# A nanobody interface on a Flavobacteriaceae protein

An isoleucine on a loop, flanked by a phenylalanine and a glycine, marks the site considered here. The target is a carboxypeptidase-like regulatory domain-containing protein from Flavobacteriaceae, possibly a single domain of it, and the binder is a nanobody. All structures and binding outcomes here are predictions, with no experimental measurement behind them.

Target sequence: MKNCKKTTLILLILIFQKSFGQENIITGKVVDNQLTELPMALIKCGSKIIDTTDFSGNFKFKLTPEIKKITIEFIGFDSETITISGNCNVIEVVMLESGIYDFVSLKTAERKRNRRRNKLLPKLYAEAYQKKIFRNEKPCW

Starting nanobody: EVQLVESGGGLVQAGGSLRLSCVASGIIIRNNVMAWYRQPPGNERDWVATISGKKTYYADSVKGRFTVSRDNAKNTLYLQMNSLEPEDTATYYCWDQLREIWGQGTLVTVSS

Predicted complex (target, then binder):
Amino acid sequence: MKNCKKTTLILLILIFQKSFGQENIITGKVVDNQLTELPMALIKCGSKIIDTTDFSGNFKFKLTPEIKKITIEFIGFDSETITISGNCNVIEVVMLESGIYDFVSLKTAERKRNRRRNKLLPKLYAEAYQKKIFRNEKPCW
Amino acid sequence: EVQLVESGGGLVQAGGSLRLSCVASGIIIRNNVMAWYRQPPGNERDWVATISGKKTYYADSVKGRFTVSRDNAKNTLYLQMNSLEPEDTATYYCWDQLREIWGQGTLVTVSS
Repeated sequence: MKNCKKTTLILLILIFQKSFGQENIITGKVVDNQLTELPMALIKCGSKIIDTTDFSGNFKFKLTPEIKKITIEFIGFDSETITISGNCNVIEVVMLESGIYDFVSLKTAERKRNRRRNKLLPKLYAEAYQKKIFRNEKPCW
Repeated sequence: EVQLVESGGGLVQAGGSLRLSCVASGIIIRNNVMAWYRQPPGNERDWVATISGKKTYYADSVKGRFTVSRDNAKNTLYLQMNSLEPEDTATYYCWDQLREIWGQGTLVTVSS
């Protein structure tokens, strides 16, 4: 009887560890540059839509070995490409409305986009954390 | 069969207004992410406006002048265009993000 209780305790610990270690589920939240949720944003792996955000801007999908990168798309916004890492199960994203890049080369447009990202995103992620919109102060991706 | 059909384009004087419609059939557009694009003559399609639920987003060139809205009972997307400028001359298209389908477009010509 005493050994059965100890075996039951060990089994419960292993079940808890397996449940706590369900790193095969990726969750996340997408907001715009005003920190308002972006519902129905597309979560894509290559050209395949694997999920969309709900009315609160949240998404969830089961990670499989084929999924090494995802792209988040929303019409009128710069897409975000995220490389999946083993230590990053909660993906929190601020998306920026697209700038106007008419009459410039592709190289110039990319440089302007990167400059805009570097200028705006650090402050927006910090603000999202301060307002408790995001759980983490910096993206783990 | 899924279709998006734009209408309401035409010739209008600068400073005037037009309302474009995009009637959807074969899908329910309630709460879909939908957008308006425009293609000026000889140019690529440019994003104009997006609607998602109750939220709307606009390209800088049309902010304050254009309003996107949706009538769920009529399954119709609208673009109200005010204070039109000659630079707004284009073929206007609606787009459904999830199904990645276009309408056939409606031409808007804004004269000086």

Numbering runs sequentially along each chain and follows no antibody scheme. In the starting model, the target's Ile75 is surrounded by binder Ala35, Tyr37, Trp47, Trp95 and Gln97, while the nanobody's CDR2 loop lies against target Phe74 and the stretch from Asp32 to Pro39. Each mutant is made from the best design so far, the incumbent, and compared with it.

## CDR1, CDR2 and the polar contacts of CDR3

The first mutant changes asparagine 32 to leucine and serine 52 to isoleucine, and it comes out ahead in the prediction. Binder Ser52 hydrogen bonds to the backbone of target Pro39 and touches Phe74; isoleucine trades that bond for nonpolar contact with target Pro39, Met40 and Phe74. Binder position 32 makes no lasting contact either way. Neither change can be credited alone, and both enter the incumbent.

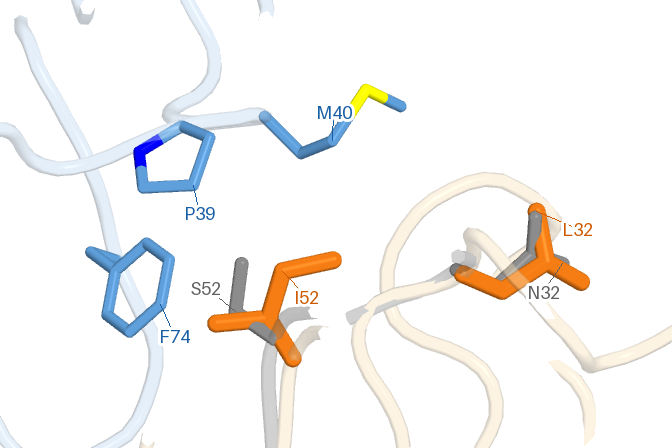
Serine 52 to isoleucine and asparagine 32 to leucine, with old side chains gray, new ones orange, and target Pro39, Met40 and Phe74 blue. Here and below, any dashes link polar atoms that lie close in one sampled model; the discussion ignores those that don't recur across predictions.

Changing glutamate 100 to tryptophan in CDR3 is predicted to weaken binding greatly. The glutamate forms a salt bridge with target Lys44, which an uncharged ring cannot replace. That loss or the added bulk may be responsible, but the mutant cannot be placed reliably on the target.

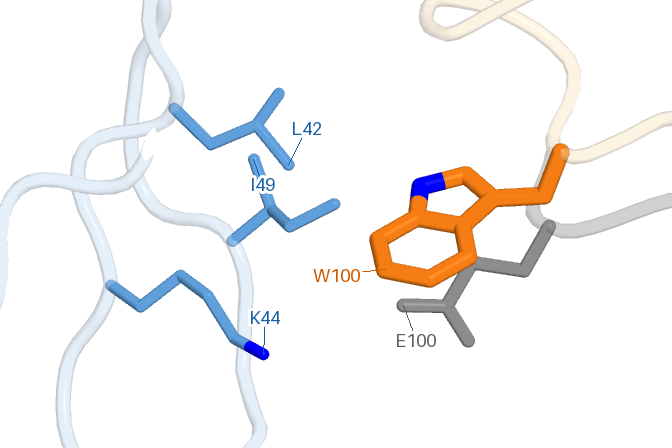
Glutamate 100 to tryptophan, beside target Leu42, Lys44 and Ile49.

Tyrosine 57 to tryptophan, paired with glutamine 97 to isoleucine, is strongly disfavored by the calculation. Binder Tyr57 hydrogen bonds to target Asp32, and binder Gln97 to the backbone of target Met40 and Ile75. The mutant's binding geometry is uncertain, but it lacks both the hydroxyl and the amide suited to those bonds.

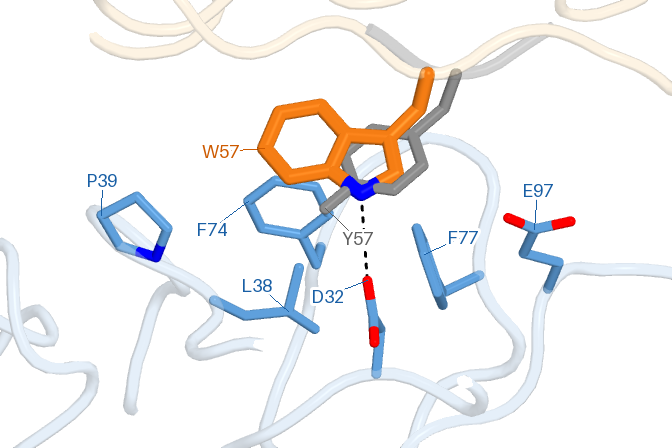
Tyrosine 57 to tryptophan, among target Asp32, Leu38, Phe74 and Phe77.

## Around the target's Phe74 and Ile75

With tryptophan 95 to isoleucine, the nanobody is expected to be a much stronger binder, and this mutant becomes the incumbent. Both side chains rest against target Ile75, so the contacts alone do not explain the gain. Perhaps the smaller residue fits more easily among the others gathered there.

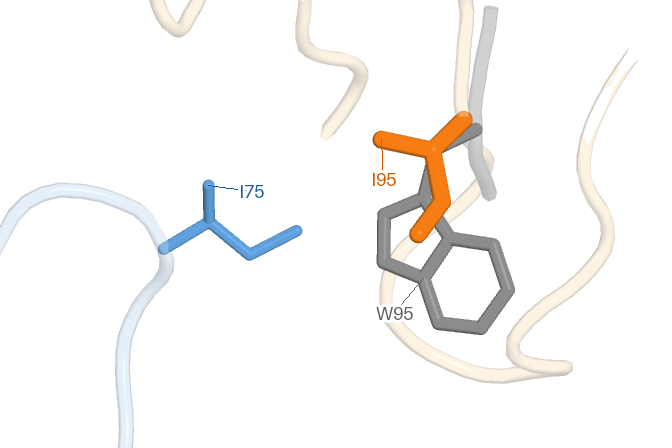
Tryptophan 95 to isoleucine, next to target Ile75.

The next mutant combines glycine 53 to glutamate with isoleucine 95 to tryptophan and comes out far behind in the prediction. The glutamate adds a contact with target Phe55, and the tryptophan again meets target Ile75. Since this undoes the preceding change, the restored ring is the likelier cause.

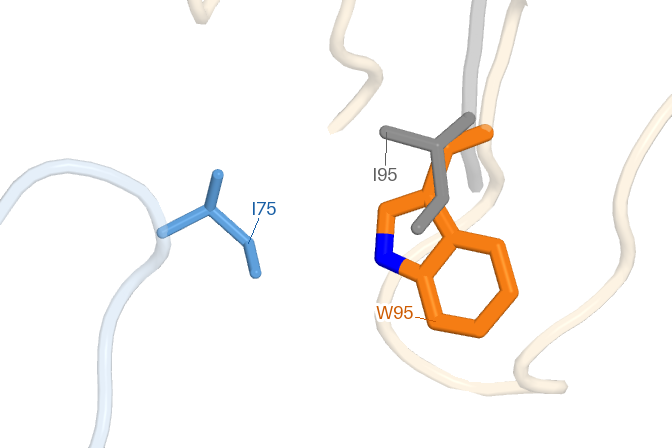
Isoleucine 95 to tryptophan, next to target Ile75.

Isoleucine 52 to threonine together with tyrosine 57 to histidine is predicted to weaken binding sharply. In the incumbent, both residues lie on target Phe74, and the tyrosine also covers target Leu38 and Phe77. Smaller, more polar side chains probably cover this hydrophobic surface less well, although no dependable model of the complex emerges.

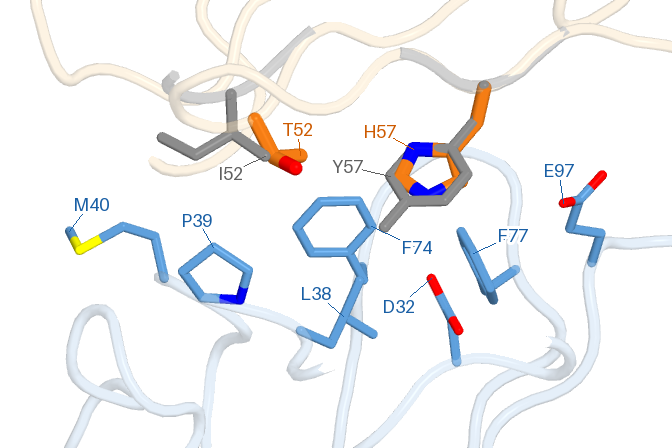
Tyrosine 57 to histidine and isoleucine 52 to threonine, overlaid on the earlier pose near target Asp32, Pro39 and Phe74.

A mutant carrying alanine 35 to proline and glutamine 97 to tyrosine is heavily disfavored by the calculation. Both original residues touch target Ile75, and the new contacts are unresolved. Proline could distort the binder's strand, while tyrosine is unlikely to reproduce the glutamine's bonds to the target backbone.

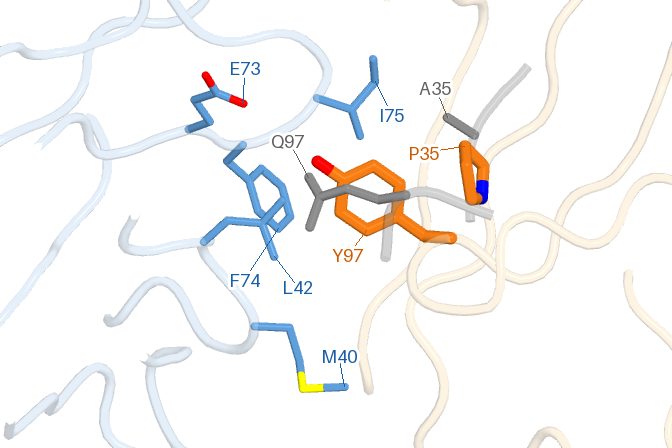
Glutamine 97 to tyrosine and alanine 35 to proline, with target Met40, Leu42 and Ile75.

When threonine 50 to valine accompanies glutamine 97 to tyrosine, the expected result is a far weaker binder with no settled orientation. Valine resembles threonine in shape but lacks the hydroxyl that can bond to the backbone of target Ile75. The two changes thus threaten hydrogen bonds to the same target residue, and their effects cannot be separated.

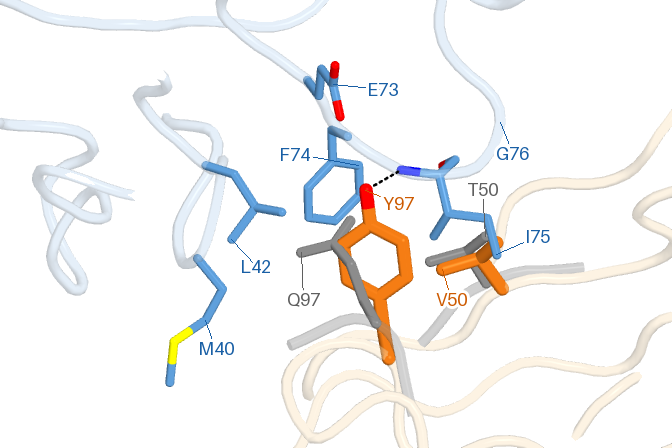
Glutamine 97 to tyrosine and threonine 50 to valine, with target Met40, Phe74 and Ile75.

## CDR2 and the target loops facing it

On its own, glycine 53 to glutamate leaves predicted binding about the same, and the incumbent stays. The glutamate reaches target Phe55, where glycine has no steady contact, to little apparent effect. This supports attributing the earlier loss with this change to the accompanying binder Trp95.

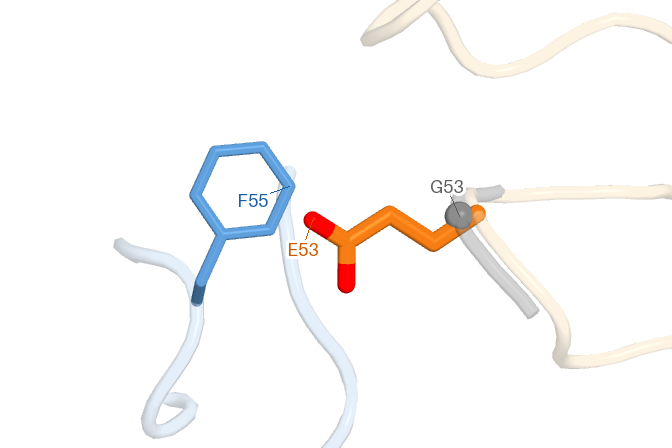
Glycine 53 to glutamate, beside target Phe55.

Combining isoleucine 52 to serine with glycine 53 to glutamate is predicted to strengthen binding, and both changes are carried forward. The serine touches only target Pro39 and Phe74, while the glutamate meets target Phe55. Nearby, binder Lys54 gains a salt bridge with target Glu37 and contact with Pro39, binder Lys55 gives up its hydrogen bonds to target Thr36 and Glu37, and binder Thr50 settles against target Ile75.

Because the glutamate alone is neutral, the smaller serine may let the loop reseat, at least in its company. The first mutant's gain therefore need not come from binder Ile52.

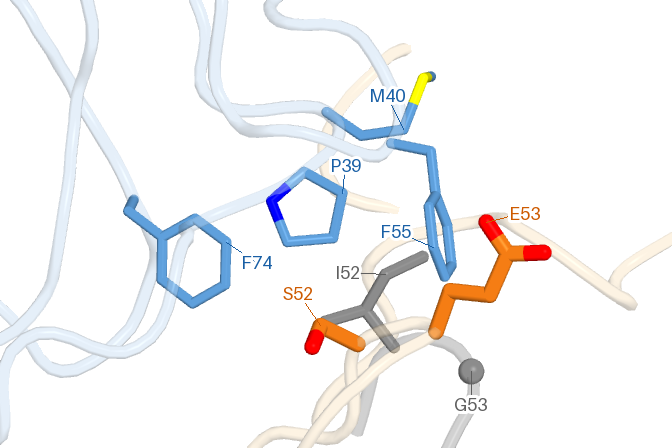
Isoleucine 52 to serine and glycine 53 to glutamate, with target Pro39, Met40, Phe55 and Phe74.

Lysine 55 to asparagine with glutamine 97 to lysine falls far behind this incumbent in the prediction. Binder Lys55 now forms a salt bridge with target Asp32 and a hydrogen bond with target Gln34. Asparagine lacks its charge and reach, and the binder also loses the Gln97 amide. Either could explain why the mutant finds no clear placement.

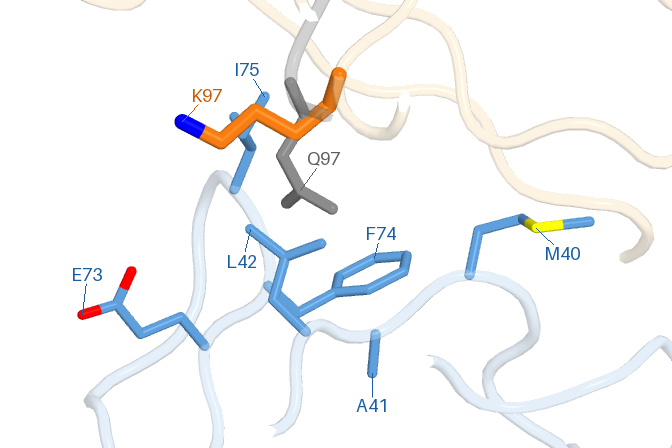
Glutamine 97 to lysine, among target Met40, Leu42, Glu73 and Ile75.

The single change of lysine 54 to proline is strongly disfavored by the calculation. The lysine pairs with target Glu37, lies along Pro39 and Phe55, and bonds to the Phe55 backbone; proline keeps none of this. Binder Thr50, Ser52 and Glu53 lose contacts too, suggesting a wider disturbance of the loop.

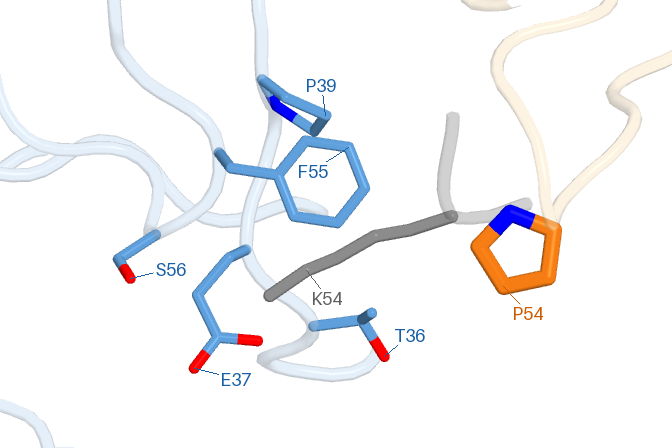
Lysine 54 to proline, near target Glu37, Pro39 and Phe55.

## The hydrophobic centre

Changing tyrosine 57 to serine is expected to give a much weaker binder. The tyrosine spans target Leu38, Phe74, Phe77 and Glu97 while bonding to Asp32. The mutant's contacts are uncertain, but serine is presumably too short to deliver its hydroxyl to that aspartate or to fill the ring's space.

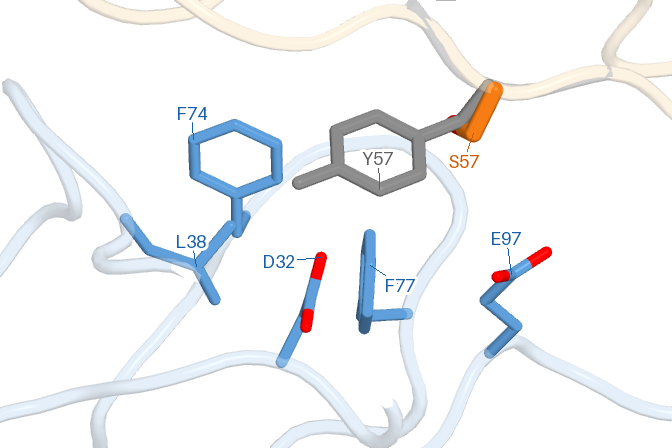
Tyrosine 57 to serine, overlaid on the earlier pose with target Asp32, Leu38, Phe74 and Phe77.

Alanine 35 to phenylalanine is predicted to weaken binding severely, leaving no trustworthy arrangement of the complex. The alanine's methyl group already touches target Ile75, so there is probably no room for an aromatic ring.

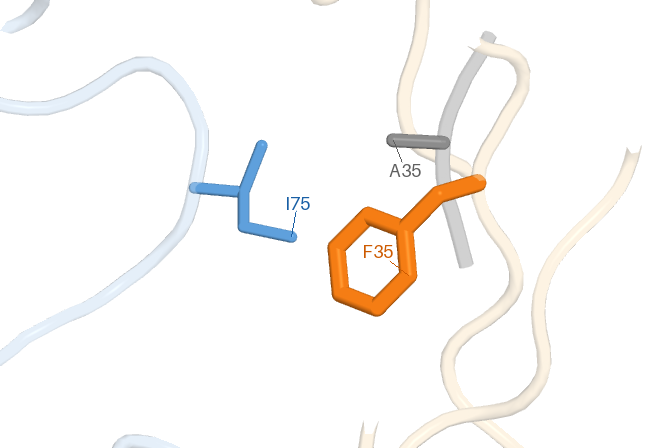
Alanine 35 to phenylalanine, beside target Ile75.

## The lysines of CDR2

The mutant with lysine 54 to glycine and isoleucine 95 to leucine comes out far behind in the prediction. Leucine rests on target Ile75, which the incumbent's isoleucine only grazes. Glycine, however, loses the lysine's contacts, and the salt bridge from binder Lys55 to target Asp32 also disappears. The proline result points toward position 54, without clearing the leucine.

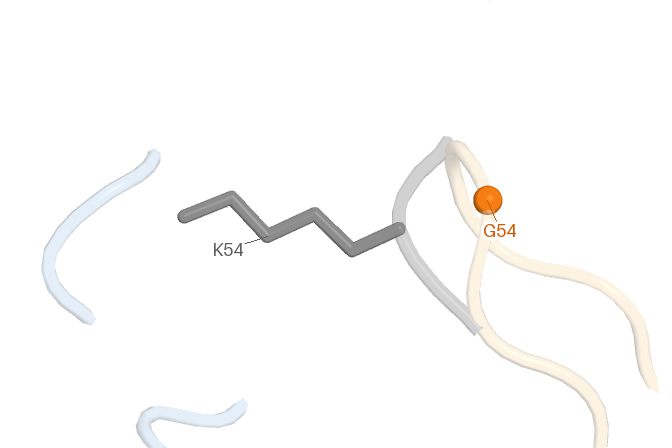
Lysine 54 to glycine, with the old binder laid onto the new pose and no target residue close enough to draw.

Lysine 54 to phenylalanine plus lysine 55 to tryptophan is heavily disfavored by the calculation. Neither ring can replace the salt bridges to target Glu37 and Asp32. No reliable complex results, but aromatic bulk seems a poor substitute for positive charge along this acidic edge.

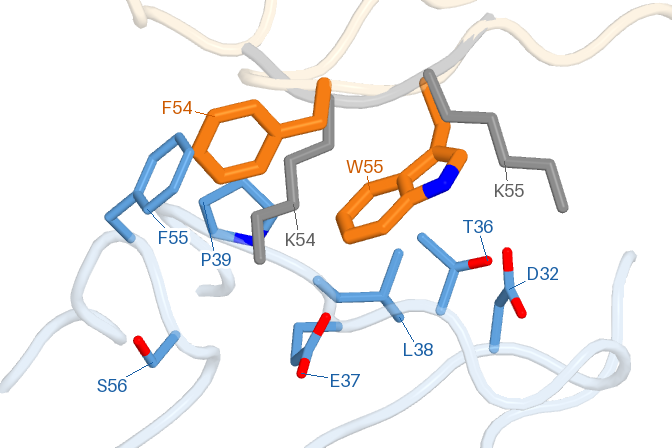
Lysine 54 to phenylalanine and lysine 55 to tryptophan, overlaid on the earlier pose near target Asp32, Glu37 and Phe55.

With glutamate 53 to tryptophan and lysine 55 to glutamine, a far weaker binder is expected. Glutamine can hydrogen bond but has no charge to pair with target Asp32, and tryptophan might crowd target Phe55. The modelled geometry is too uncertain to distinguish these explanations.

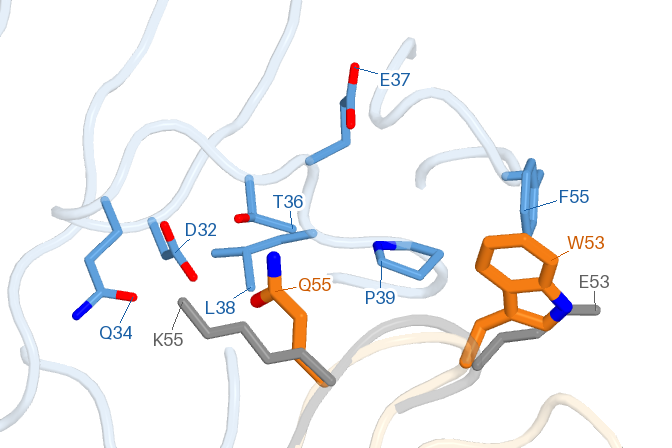
Glutamate 53 to tryptophan and lysine 55 to glutamine, overlaid on the earlier pose near target Asp32, Gln34 and Phe55.

Serine 52 to aspartate alongside lysine 55 to serine is predicted to weaken binding greatly. The mutant has no well-defined position on the target. In the incumbent's geometry it would put a negative charge against nonpolar target Pro39 and Phe74 and remove the salt bridge to Asp32, and either could be costly.

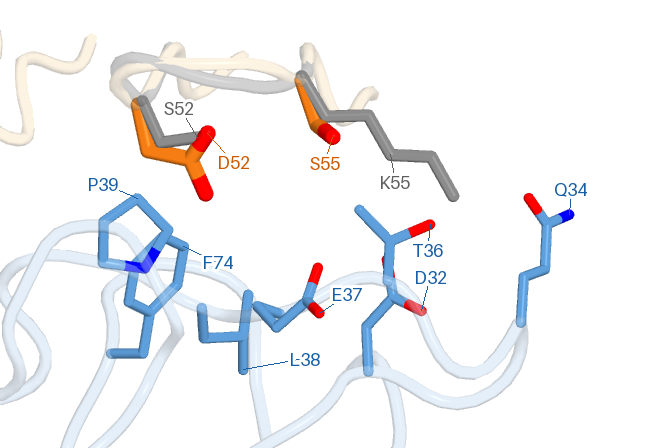
Lysine 55 to serine and serine 52 to aspartate, overlaid on the earlier pose near target Asp32, Pro39 and Phe74.

## The interface as a whole

The best design overall carries asparagine 32 to leucine, glycine 53 to glutamate and tryptophan 95 to isoleucine, with its original Ser52 restored. It comes out far ahead of the starting nanobody in the prediction, and its interface is modelled with confidence.

Final nanobody: EVQLVESGGGLVQAGGSLRLSCVASGIIIRNLVMAWYRQPPGNERDWVATISEKKTYYADSVKGRFTVSRDNAKNTLYLQMNSLEPEDTATYYCIDQLREIWGQGTLVTVSS

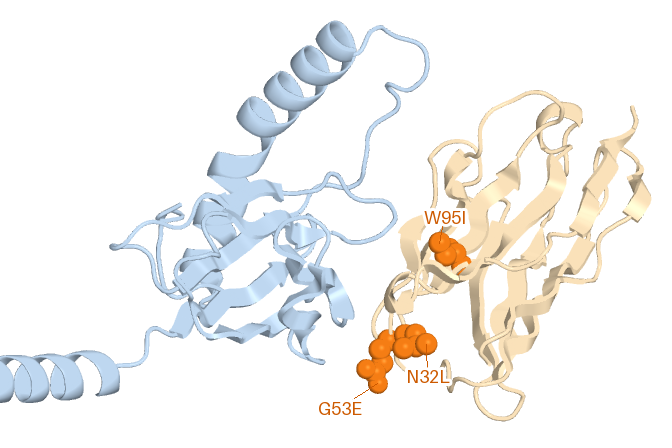
The final complex, with the target pale blue, the binder pale orange and side chains that differ from the start as orange spheres.

The predictions favor a binder that encloses target Ile75 without crowding it. On the binder, this means a small Ala35 and isoleucine rather than tryptophan at position 95, the clearest single gain. Binder Thr50 and Gln97 offer polar groups to the target backbone, although both are changed only in pairs, so their individual importance is inferred. Binder Tyr57 supplies a ring for target Leu38, Phe74 and Phe77 and a hydroxyl for Asp32.

Around this centre, the calculation favors complementary charges: binder Lys54 against target Glu37, binder Glu100 near target Lys44 (though that bridge is absent from the final model) and, on the evidence of paired changes, binder Lys55 against target Asp32. Serine is preferred to isoleucine at binder position 52 when Glu53 is present, while the contribution of Leu32 remains unknown. The predictions argue against large rings at binder positions 35, 95 and 100, against shortening Tyr57, and against giving up the CDR2 lysines or the hydrogen bonds to the target backbone.